Recognition of a Sporolactobacillus peptidase domain by a helical minibinder

A surface that mixes exposed backbone, hydrophobic side chains and charged groups poses a difficult chemical problem: a partner must cover the nonpolar parts while replacing the hydrogen bonds that polar groups surrender when water is displaced. Such a site, formed largely by loops, was the target here, on a peptidase S24/S26A/S26B/S26C domain-containing protein from Sporolactobacillus. All structures and binding effects were computed, not measured.

Target sequence: MNAAIKHVNYDLGVFKIQLEPTRVVRLPFVTNLKQGQLIQDGSKNRDSLYPYTVHEGEHVFPKTFALDSLNVNITDFIGIKHFPVWIIEPRNLFIEGDRVIIQTTDHRLFAGKSKLLTNQSLILRNNEDVNCEVLDFSSIHFIGRFARGISMI

Starting binder, 93 residues: SEEEKEKIRELIKKLQEMLEEAYEILYELDDSIPPFDKESRKFMQRGSVFINSGLKLKRDAENGKISLEELEKKFEELEKEYEKIMKLIEEYQ

The two are predicted to dock like this:
């Protein structure tokens, strides 16, 4: 299964150096996670689209969206706040070391590196792998992988 | 011993193959389930536990941090969980 092998390598942090763009896809472009959730639900389509350049070997999760980060209030353990656009895959499956964005049931937002803590909880770590926040699975309303940030320059 | 090292290498290969198969199936399921459905999310969390536990076991075995006997026991436990997860996926569909 060649596609599955590519997904595993990408999710484990393997990137090809000097990749050239192979194609541009148009992602839904939203201004908050609620809009992303509604698009993911199929409850609403957005006309606003973000042209995203797909890197060689990258697989784009079908429900991926682009988030304008300007007004997003997030507890950021991994330094993504400086990117004006965030590419987010709303994937429930996580792998240790994935950068994730999590919204809790009480509407708090976190960005961190995921690590399984127990069968019912994960821990978010910073870039130095220091433990920052423990979240019970029952408190998670949304989890998505932060695929990358887009810089203006 | 050399025989034990070969058995460890064989188990690491089997573990990698099982994890790749499981990840592929779970990834496709995650792509197809209704978003924000509480029961589907709970199932995907079990999938995450399985995959991350298996990856940790693989790393421990590769780094020589686990004996052959312990690796065999933990691999058997993961195989049982794999079978349960695959059965539940059949029921989900």
């Amino acid at each position: 299964m060649n596609a599955a092998i590519k997904h595993v390598n990408y999710d484990l942090g393997v990137f090809k150096i000097q990749l050239e763009p192979t194609r541009v896809v148009r992602l839904p472009f939203v201004t908050n996670l609620k809009q992303g959730q509604l698009i993911q639900d199929g409850s609403k389509n957005r006309d606003s689209l973000y042209p995203y350049t797909v890197h060689e070997g990258e697989h784009v999760f079908p429900k991926t969206f682009a988030l304008d980060s300007l007004n997003v209030n997030i507890t950021d353990f991994i330094g993504i706040k400086h990117f004006p656009v965030w590419i987010i895959e709303p994937r429930n499956l996580f792998i240790e070391g994935d950068r994730v964005i999590i919204q809790t049931t009480d509407h708090r937002l976190f960005a961190g590196k995921s690590k399984l803590l127990t069968n019912q909880s994960l821990i978010l770590r910073n870039n130095e792998d220091v433990n920052c926040e423990v979240l019970d699975f029952s408190s998670i309303h949304f989890i998505g992988r932060f695929a990358r940030g887009i810089s203006m320059i | 011993s050399e025989e034990e090292k070969e058995k460890i290498r064989e188990l690491i290969k089997k573990l990698q193959e099982m994890l790749e198969e499981a990840y592929e199936i779970l990834y496709e399921l995650d792509d197809s389930i209704p978003p924000f459905d509480k029961e589907s999310r709970k199932f995907m969390q079990r999938g995450s536990v399985f995959i991350n536990s298996g990856l940790k076991l693989k790393r421990d075995a590769e780094n020589g941090k686990i004996s052959l006997e312990e690796l065999e026991k933990k691999f058997e436990e993961l195989e049982k969980e794999y079978e349960k997860i695959m059965k539940l996926i059949e029921e989900y569909q």

The binder presented its first two helices and their connecting loop to the site. Each variant was built from, and compared with, the template, meaning the best design up to that point.

The mutations p.Met44Val/p.Ser48Tyr/p.Val49Tyr rendered the binder far less potent in the prediction. In the template's second helix, Met44 lay against target Asn92 and Leu93, Ser48 hydrogen-bonded to the backbone of target Phe94, and Val49 met target Leu116 and Asn119. The variant could not be placed reliably. Crowding by the tyrosines was plausible, but no single mutation could be blamed.

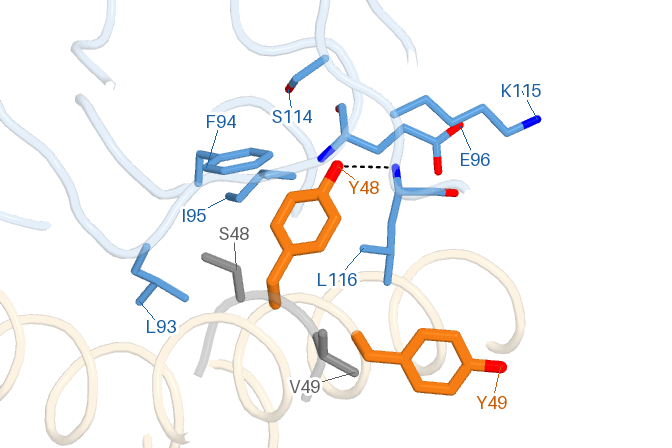
The binder's p.Ser48Tyr/p.Val49Tyr near target Leu93, Phe94, Ile95 and Leu116, with old side chains gray, new ones orange and target residues blue. These views use one predicted model apiece and draw its polar contacts as dashes; the text goes by what most predictions agree on, which may be fewer bonds.

With p.Ile51Glu, predicted binding came out far weaker than for the template. Ile51, in the second helix, had rested on target Ile95, and no dependable complex emerged without it. A carboxylate is costly to desolvate and probably made a poor partner for that hydrocarbon surface.

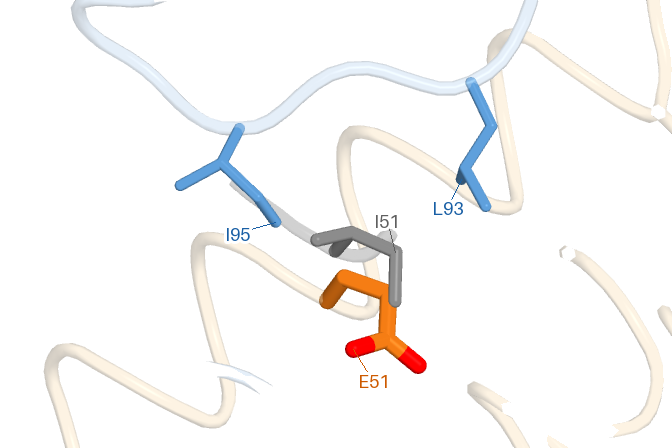
The binder's p.Ile51Glu beside target Leu93 and Ile95.

In the model, p.Glu91Asp appeared to be neutral. This third-helix position had no lasting contact with the target in either form, consistent with the small effect of shortening its acidic side chain.

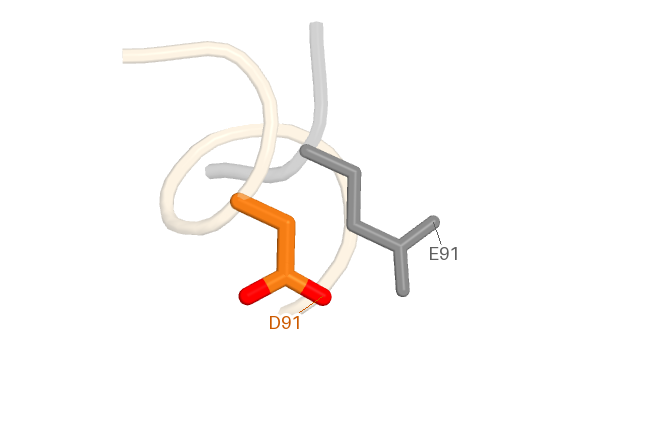
The binder's p.Glu91Asp, with no target residue near enough to be drawn.

The p.Phe36Trp mutant was expected to bind about as the template did. From the connecting loop, Phe36 touched target Gln40, Asp41, His141 and Phe142. Tryptophan exchanged His141 for Pro90 and hydrogen-bonded to the backbone of target Ile39. The site evidently had room for an indole, although the added bond brought no net gain.

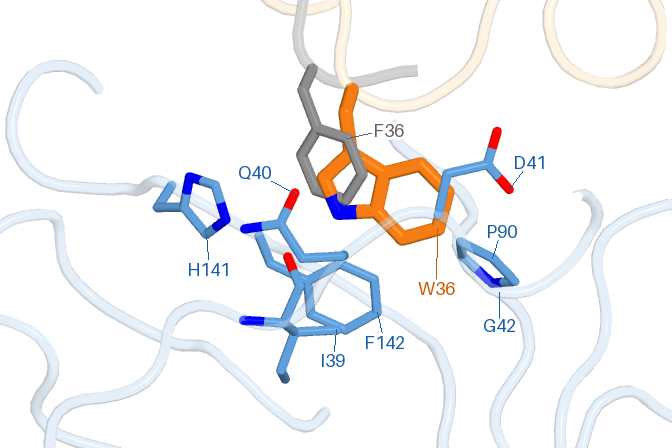
The binder's p.Phe36Trp among target Ile39, Gln40, Asp41, Pro90, His141 and Phe142.

The mutations p.Glu24Trp/p.Tyr27Met/p.Phe36Pro rendered the binder less potent in the model. In the first helix, Trp24 reached target Ile17, Phe61 and the backbone of Lys16, where glutamate had made no sustained contact. Tyr27, however, had touched target His7, His59, Phe61 and Arg91 and hydrogen-bonded to His59; methionine lost both histidines while adding Leu93. Pro36 retained only target His141, and the binder settled differently. The aromatic contacts surrendered may have outweighed those acquired.

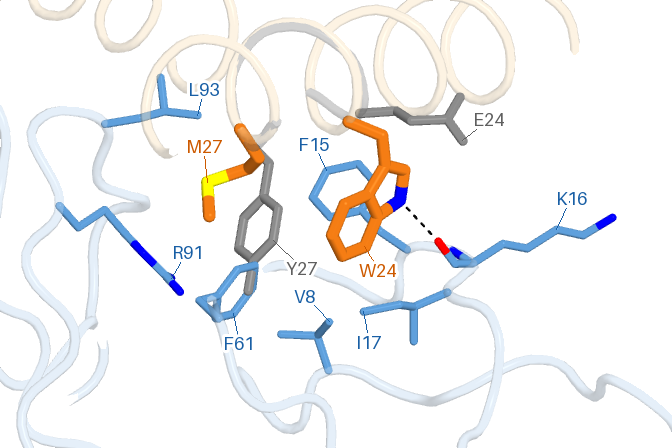
The binder's p.Glu24Trp/p.Tyr27Met near target Lys16, Ile17, Phe61, Arg91 and Leu93.

With p.Tyr27Phe/p.Met44Tyr/p.Val49Phe, computed binding came out far weaker. Lacking a hydroxyl, Phe27 could not make tyrosine's bond to target His59, and it also lost His7 and Phe61. Tyr44 kept methionine's neighbors, while Phe49 moved from target Leu116 to Thr118 and binder Ser48 lost its packing against target Phe94. The missing hydroxyl and the added bulk could both have contributed.

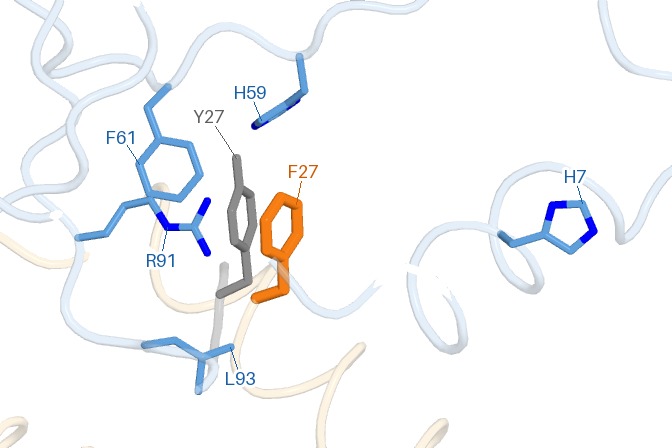
The binder's p.Tyr27Phe near target His7, His59, Phe61, Arg91 and Leu93.

The mutation p.Leu26Phe appeared neutral for predicted binding. Leucine and phenylalanine both reached from the first helix to target Leu93, suggesting that either hydrophobic shape could cover it.

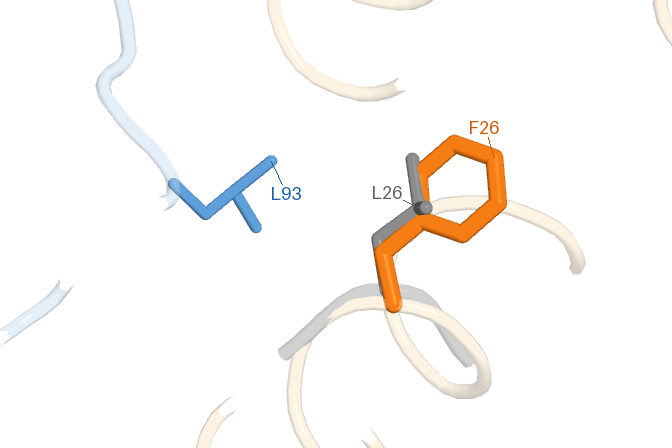
The binder's p.Leu26Phe beside target Leu93.

The p.Glu24Met/p.Tyr27Pro/p.Gln45Lys mutant was predicted to bind far less avidly than the template. Met24 gained target His59 and Lys45 preserved glutamine's contact with target Phe137, but Pro27 kept only target Phe61 and Arg91. The binder moved, and its Asp30 lost hydrogen bonds to the backbone of target Asn92 and Leu93. Proline lacks the amide hydrogen that a helix needs and may have distorted this segment, although it was not tested alone.

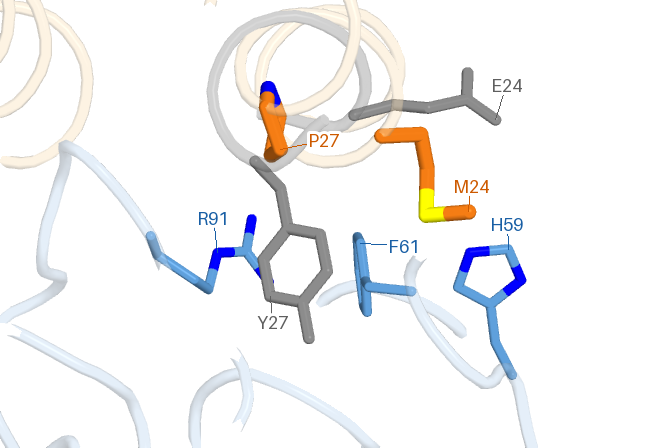
The binder's p.Glu24Met/p.Tyr27Pro near target His59, Phe61 and Arg91, with the old binder superimposed on the new pose.

The mutation p.Asp30Lys rendered the binder far less potent by prediction. From the first helix, Asp30 had lain against target Arg91 and hydrogen-bonded to the side chain of Asn92 and the backbone of Asn92 and Leu93. Lysine yielded no trustworthy arrangement. A short carboxylate is well suited to accepting bonds from backbone amides; a long cation could not take that role and may also have been repelled by the arginine.

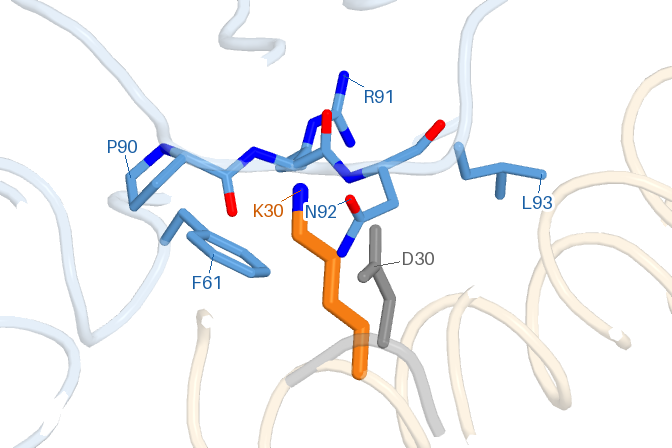
The binder's p.Asp30Lys near target Arg91, Asn92 and Leu93, with the variant superimposed on the earlier design's pose.

With p.Lys13Glu/p.Pro35Thr/p.Arg41Lys, predicted binding came out stronger, and this variant became the template. Position 13 stayed clear of the target. In the loop, Pro35 had simply touched target Asp41, whereas threonine hydrogen-bonded to target Lys63 and, through its backbone, to Asn92. In the second helix, Lys41 kept arginine's bond to the backbone of target Ile140 and added one to that of His141. Binder Asp30 exchanged its bond to the side chain of target Asn92 for a salt bridge with Arg91. The richer polar network offered a likely explanation, though the credit could not be divided.

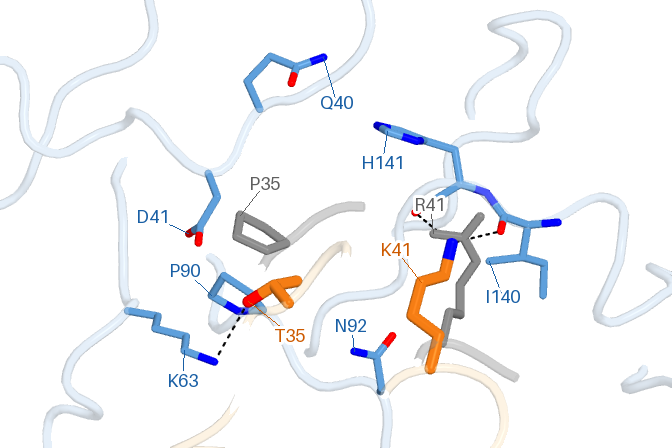
The binder's p.Pro35Thr/p.Arg41Lys near target Asp41, Lys63, Asn92, Ile140 and His141.

In the model, p.Asn52Leu appeared to compromise binding severely. Asn52, in the second helix, had hydrogen-bonded to the backbone of target Phe94 and Glu96 while touching Leu116. No credible complex was obtained with leucine. Though similar in size, it lacks an amide able to donate and accept hydrogen bonds, and would presumably have left those backbone groups unsatisfied.

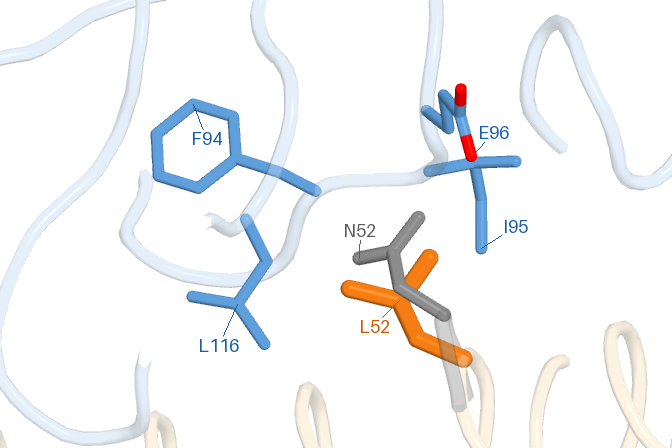
The binder's p.Asn52Leu near target Phe94, Ile95, Glu96 and Leu116.

The p.Met44Phe mutant was expected to bind less avidly than the template. Phenylalanine met target Asn92 and Leu93 as methionine had, but the binder was displaced, losing the salt bridge from its Asp30 to target Arg91 and the backbone bond from its Thr35 to target Asn92. Flexible methionine probably conformed to this loop better than a rigid ring.

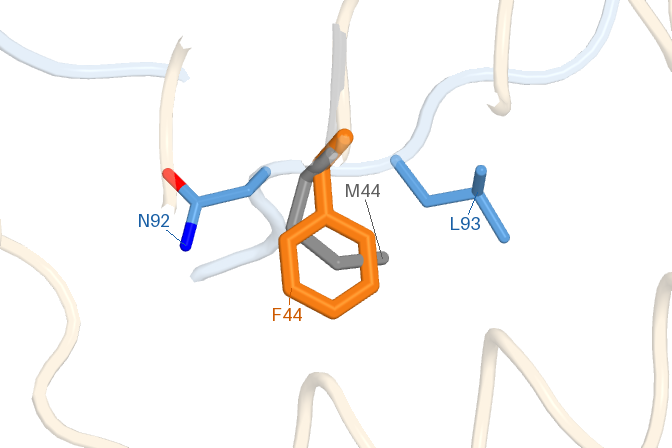
The binder's p.Met44Phe against target Asn92 and Leu93.

The mutation p.Asp31Tyr rendered the binder neither more nor less potent in the prediction. In this template, first-helix Asp31 formed a salt bridge with target Arg91. Tyrosine instead lay against target Phe61 and Pro62, its backbone bonding to Lys63. As the binder repositioned, its Asp30 also lost the bridge to Arg91, while its Tyr23 and Tyr27 gained hydrogen bonds to target Arg91 and His59, respectively. Gains and losses seemed to balance.

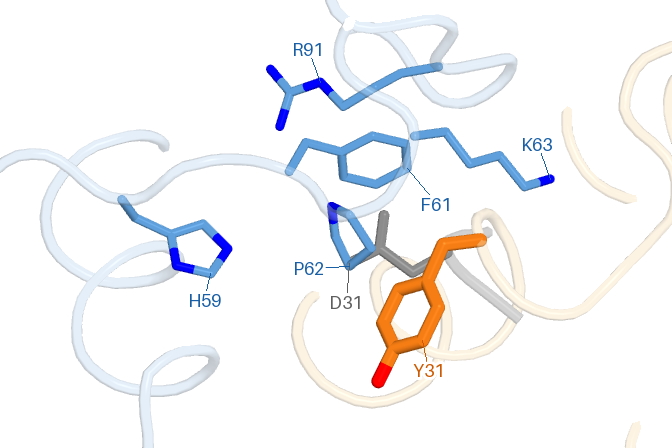
The binder's p.Asp31Tyr near target His59, Phe61, Pro62, Lys63 and Arg91.

With p.Asp31Gly, computed binding came out stronger, and the mutation was carried into the template. Glycine only grazed target Phe61, Pro62 and Lys63, and both aspartate salt bridges to target Arg91 disappeared. Binder Tyr27, however, regained its contact and hydrogen bond with target His59, and Asp30 reached target Phe61. Removing the side chain may have let the helix seat more comfortably. Since tyrosine had also restored the His59 bond without benefit, the contacts explained the gain only partly.

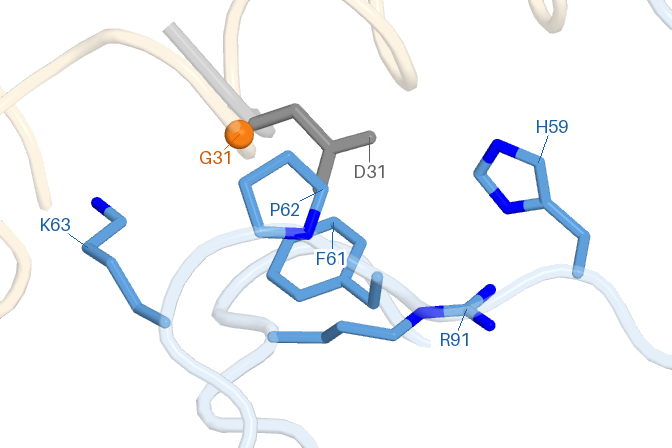
The binder's p.Asp31Gly near target His59, Phe61, Pro62, Lys63 and Arg91.

The mutations p.Tyr23Phe/p.Leu26Tyr/p.Ile33Glu appeared to compromise predicted binding. First-helix Phe23 kept tyrosine's contacts with target Leu12, Leu93 and Ile95 and added Tyr10, while Tyr26 still met Leu93. In the loop, Glu33 formed a salt bridge with target Lys63 in place of isoleucine's backbone bond. Binder Thr35 lost its bonds to target Lys63 and Asn92, suggesting that the new ion pair may have come at the expense of an existing network.

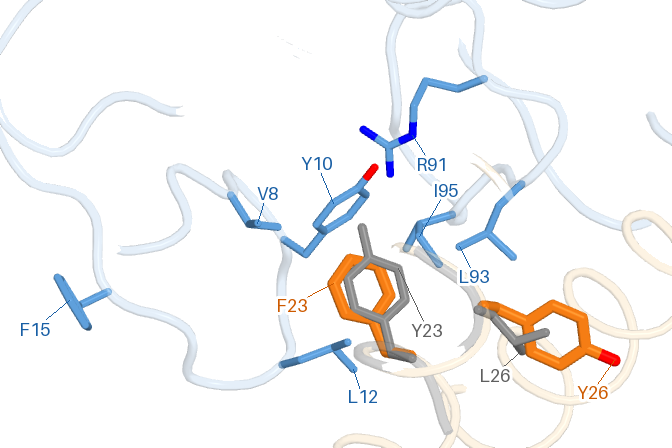
The binder's p.Tyr23Phe/p.Leu26Tyr near target Tyr10, Leu12, Leu93 and Ile95.

The p.Phe36Leu mutant was predicted to bind essentially as the template did. Leucine gave up target Ile39 but retained Gln40, Asp41, His141 and Phe142. Taken with the tryptophan variant, this suggested that hydrophobic bulk served here whether or not it was aromatic.

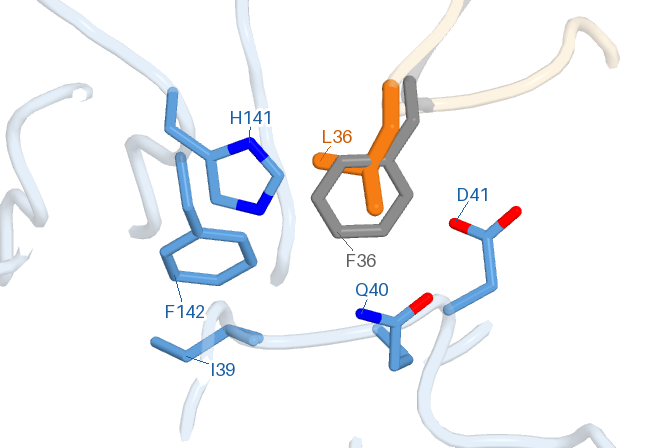
The binder's p.Phe36Leu among target Ile39, Gln40, Asp41, His141 and Phe142.

The mutations p.Leu19Met/p.Val49Leu/p.Ile51Ser rendered the binder far less potent in the model. Position 19 remained off the interface. Leu49 kept target Leu116 and Asn119 but lost valine's contact with Phe137, and Ser51 scarcely reached target Leu93 and Ile95. Uncovering Ile95 was a plausible cause, in keeping with the glutamate variant at position 51, though the other mutations could have contributed.

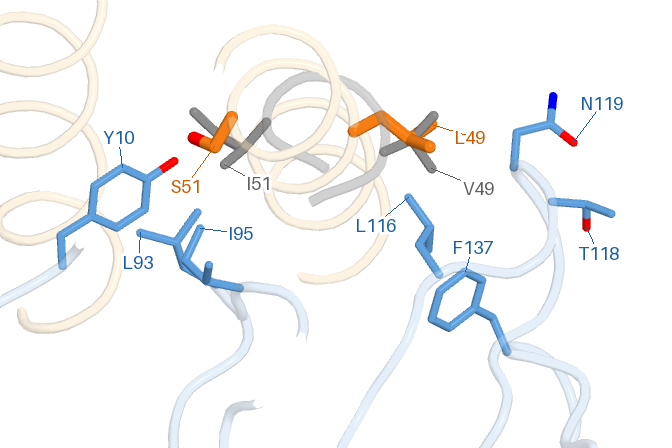
The binder's p.Val49Leu/p.Ile51Ser near target Leu93, Ile95, Leu116, Asn119 and Phe137.

The best design overall carried p.Lys13Glu/p.Asp31Gly/p.Pro35Thr/p.Arg41Lys. Its interface was modelled with confidence, and it was predicted to bind far better than the starting binder.

Final sequence: SEEEKEKIRELIEKLQEMLEEAYEILYELDGSIPTFDKESKKFMQRGSVFINSGLKLKRDAENGKISLEELEKKFEELEKEYEKIMKLIEEYQ

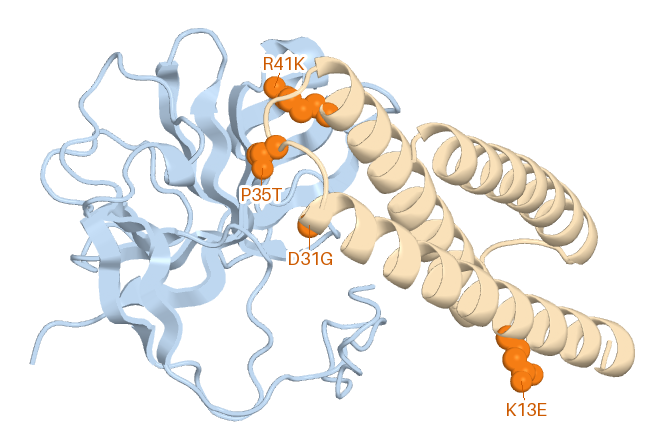
The whole final complex, with the target pale blue, the binder pale orange and side chains that differ from the start as orange spheres.

The predictions favored a binder that read the target loop from Arg91 to Glu96 through both its backbone and its side chains. Short polar groups suited the backbone: a carboxylate at binder position 30, an amide at 52 and, though never varied alone, a hydroxyl at 48. Target Leu93 and Ile95 were covered by binder Tyr23, leucine or phenylalanine at 26, flexible Met44 and aliphatic Ile51. At the margins, the preferred design placed binder Tyr27 against target His59 and Phe61, glycine at 31, and Thr35 and Lys41 within hydrogen-bonding reach of the target, while position 36 accepted leucine, phenylalanine or tryptophan.

The models argued against a cation at binder position 30, a nonpolar replacement at 52, a charged or small polar residue at 51 and a ring at 44. Replacing Tyr27 or enlarging Ser48 or Val49 also fared poorly, though only in combinations. Throughout, the predictions favored preserving the central backbone hydrogen bonds and hydrophobic cover over adding bulk or salt bridges.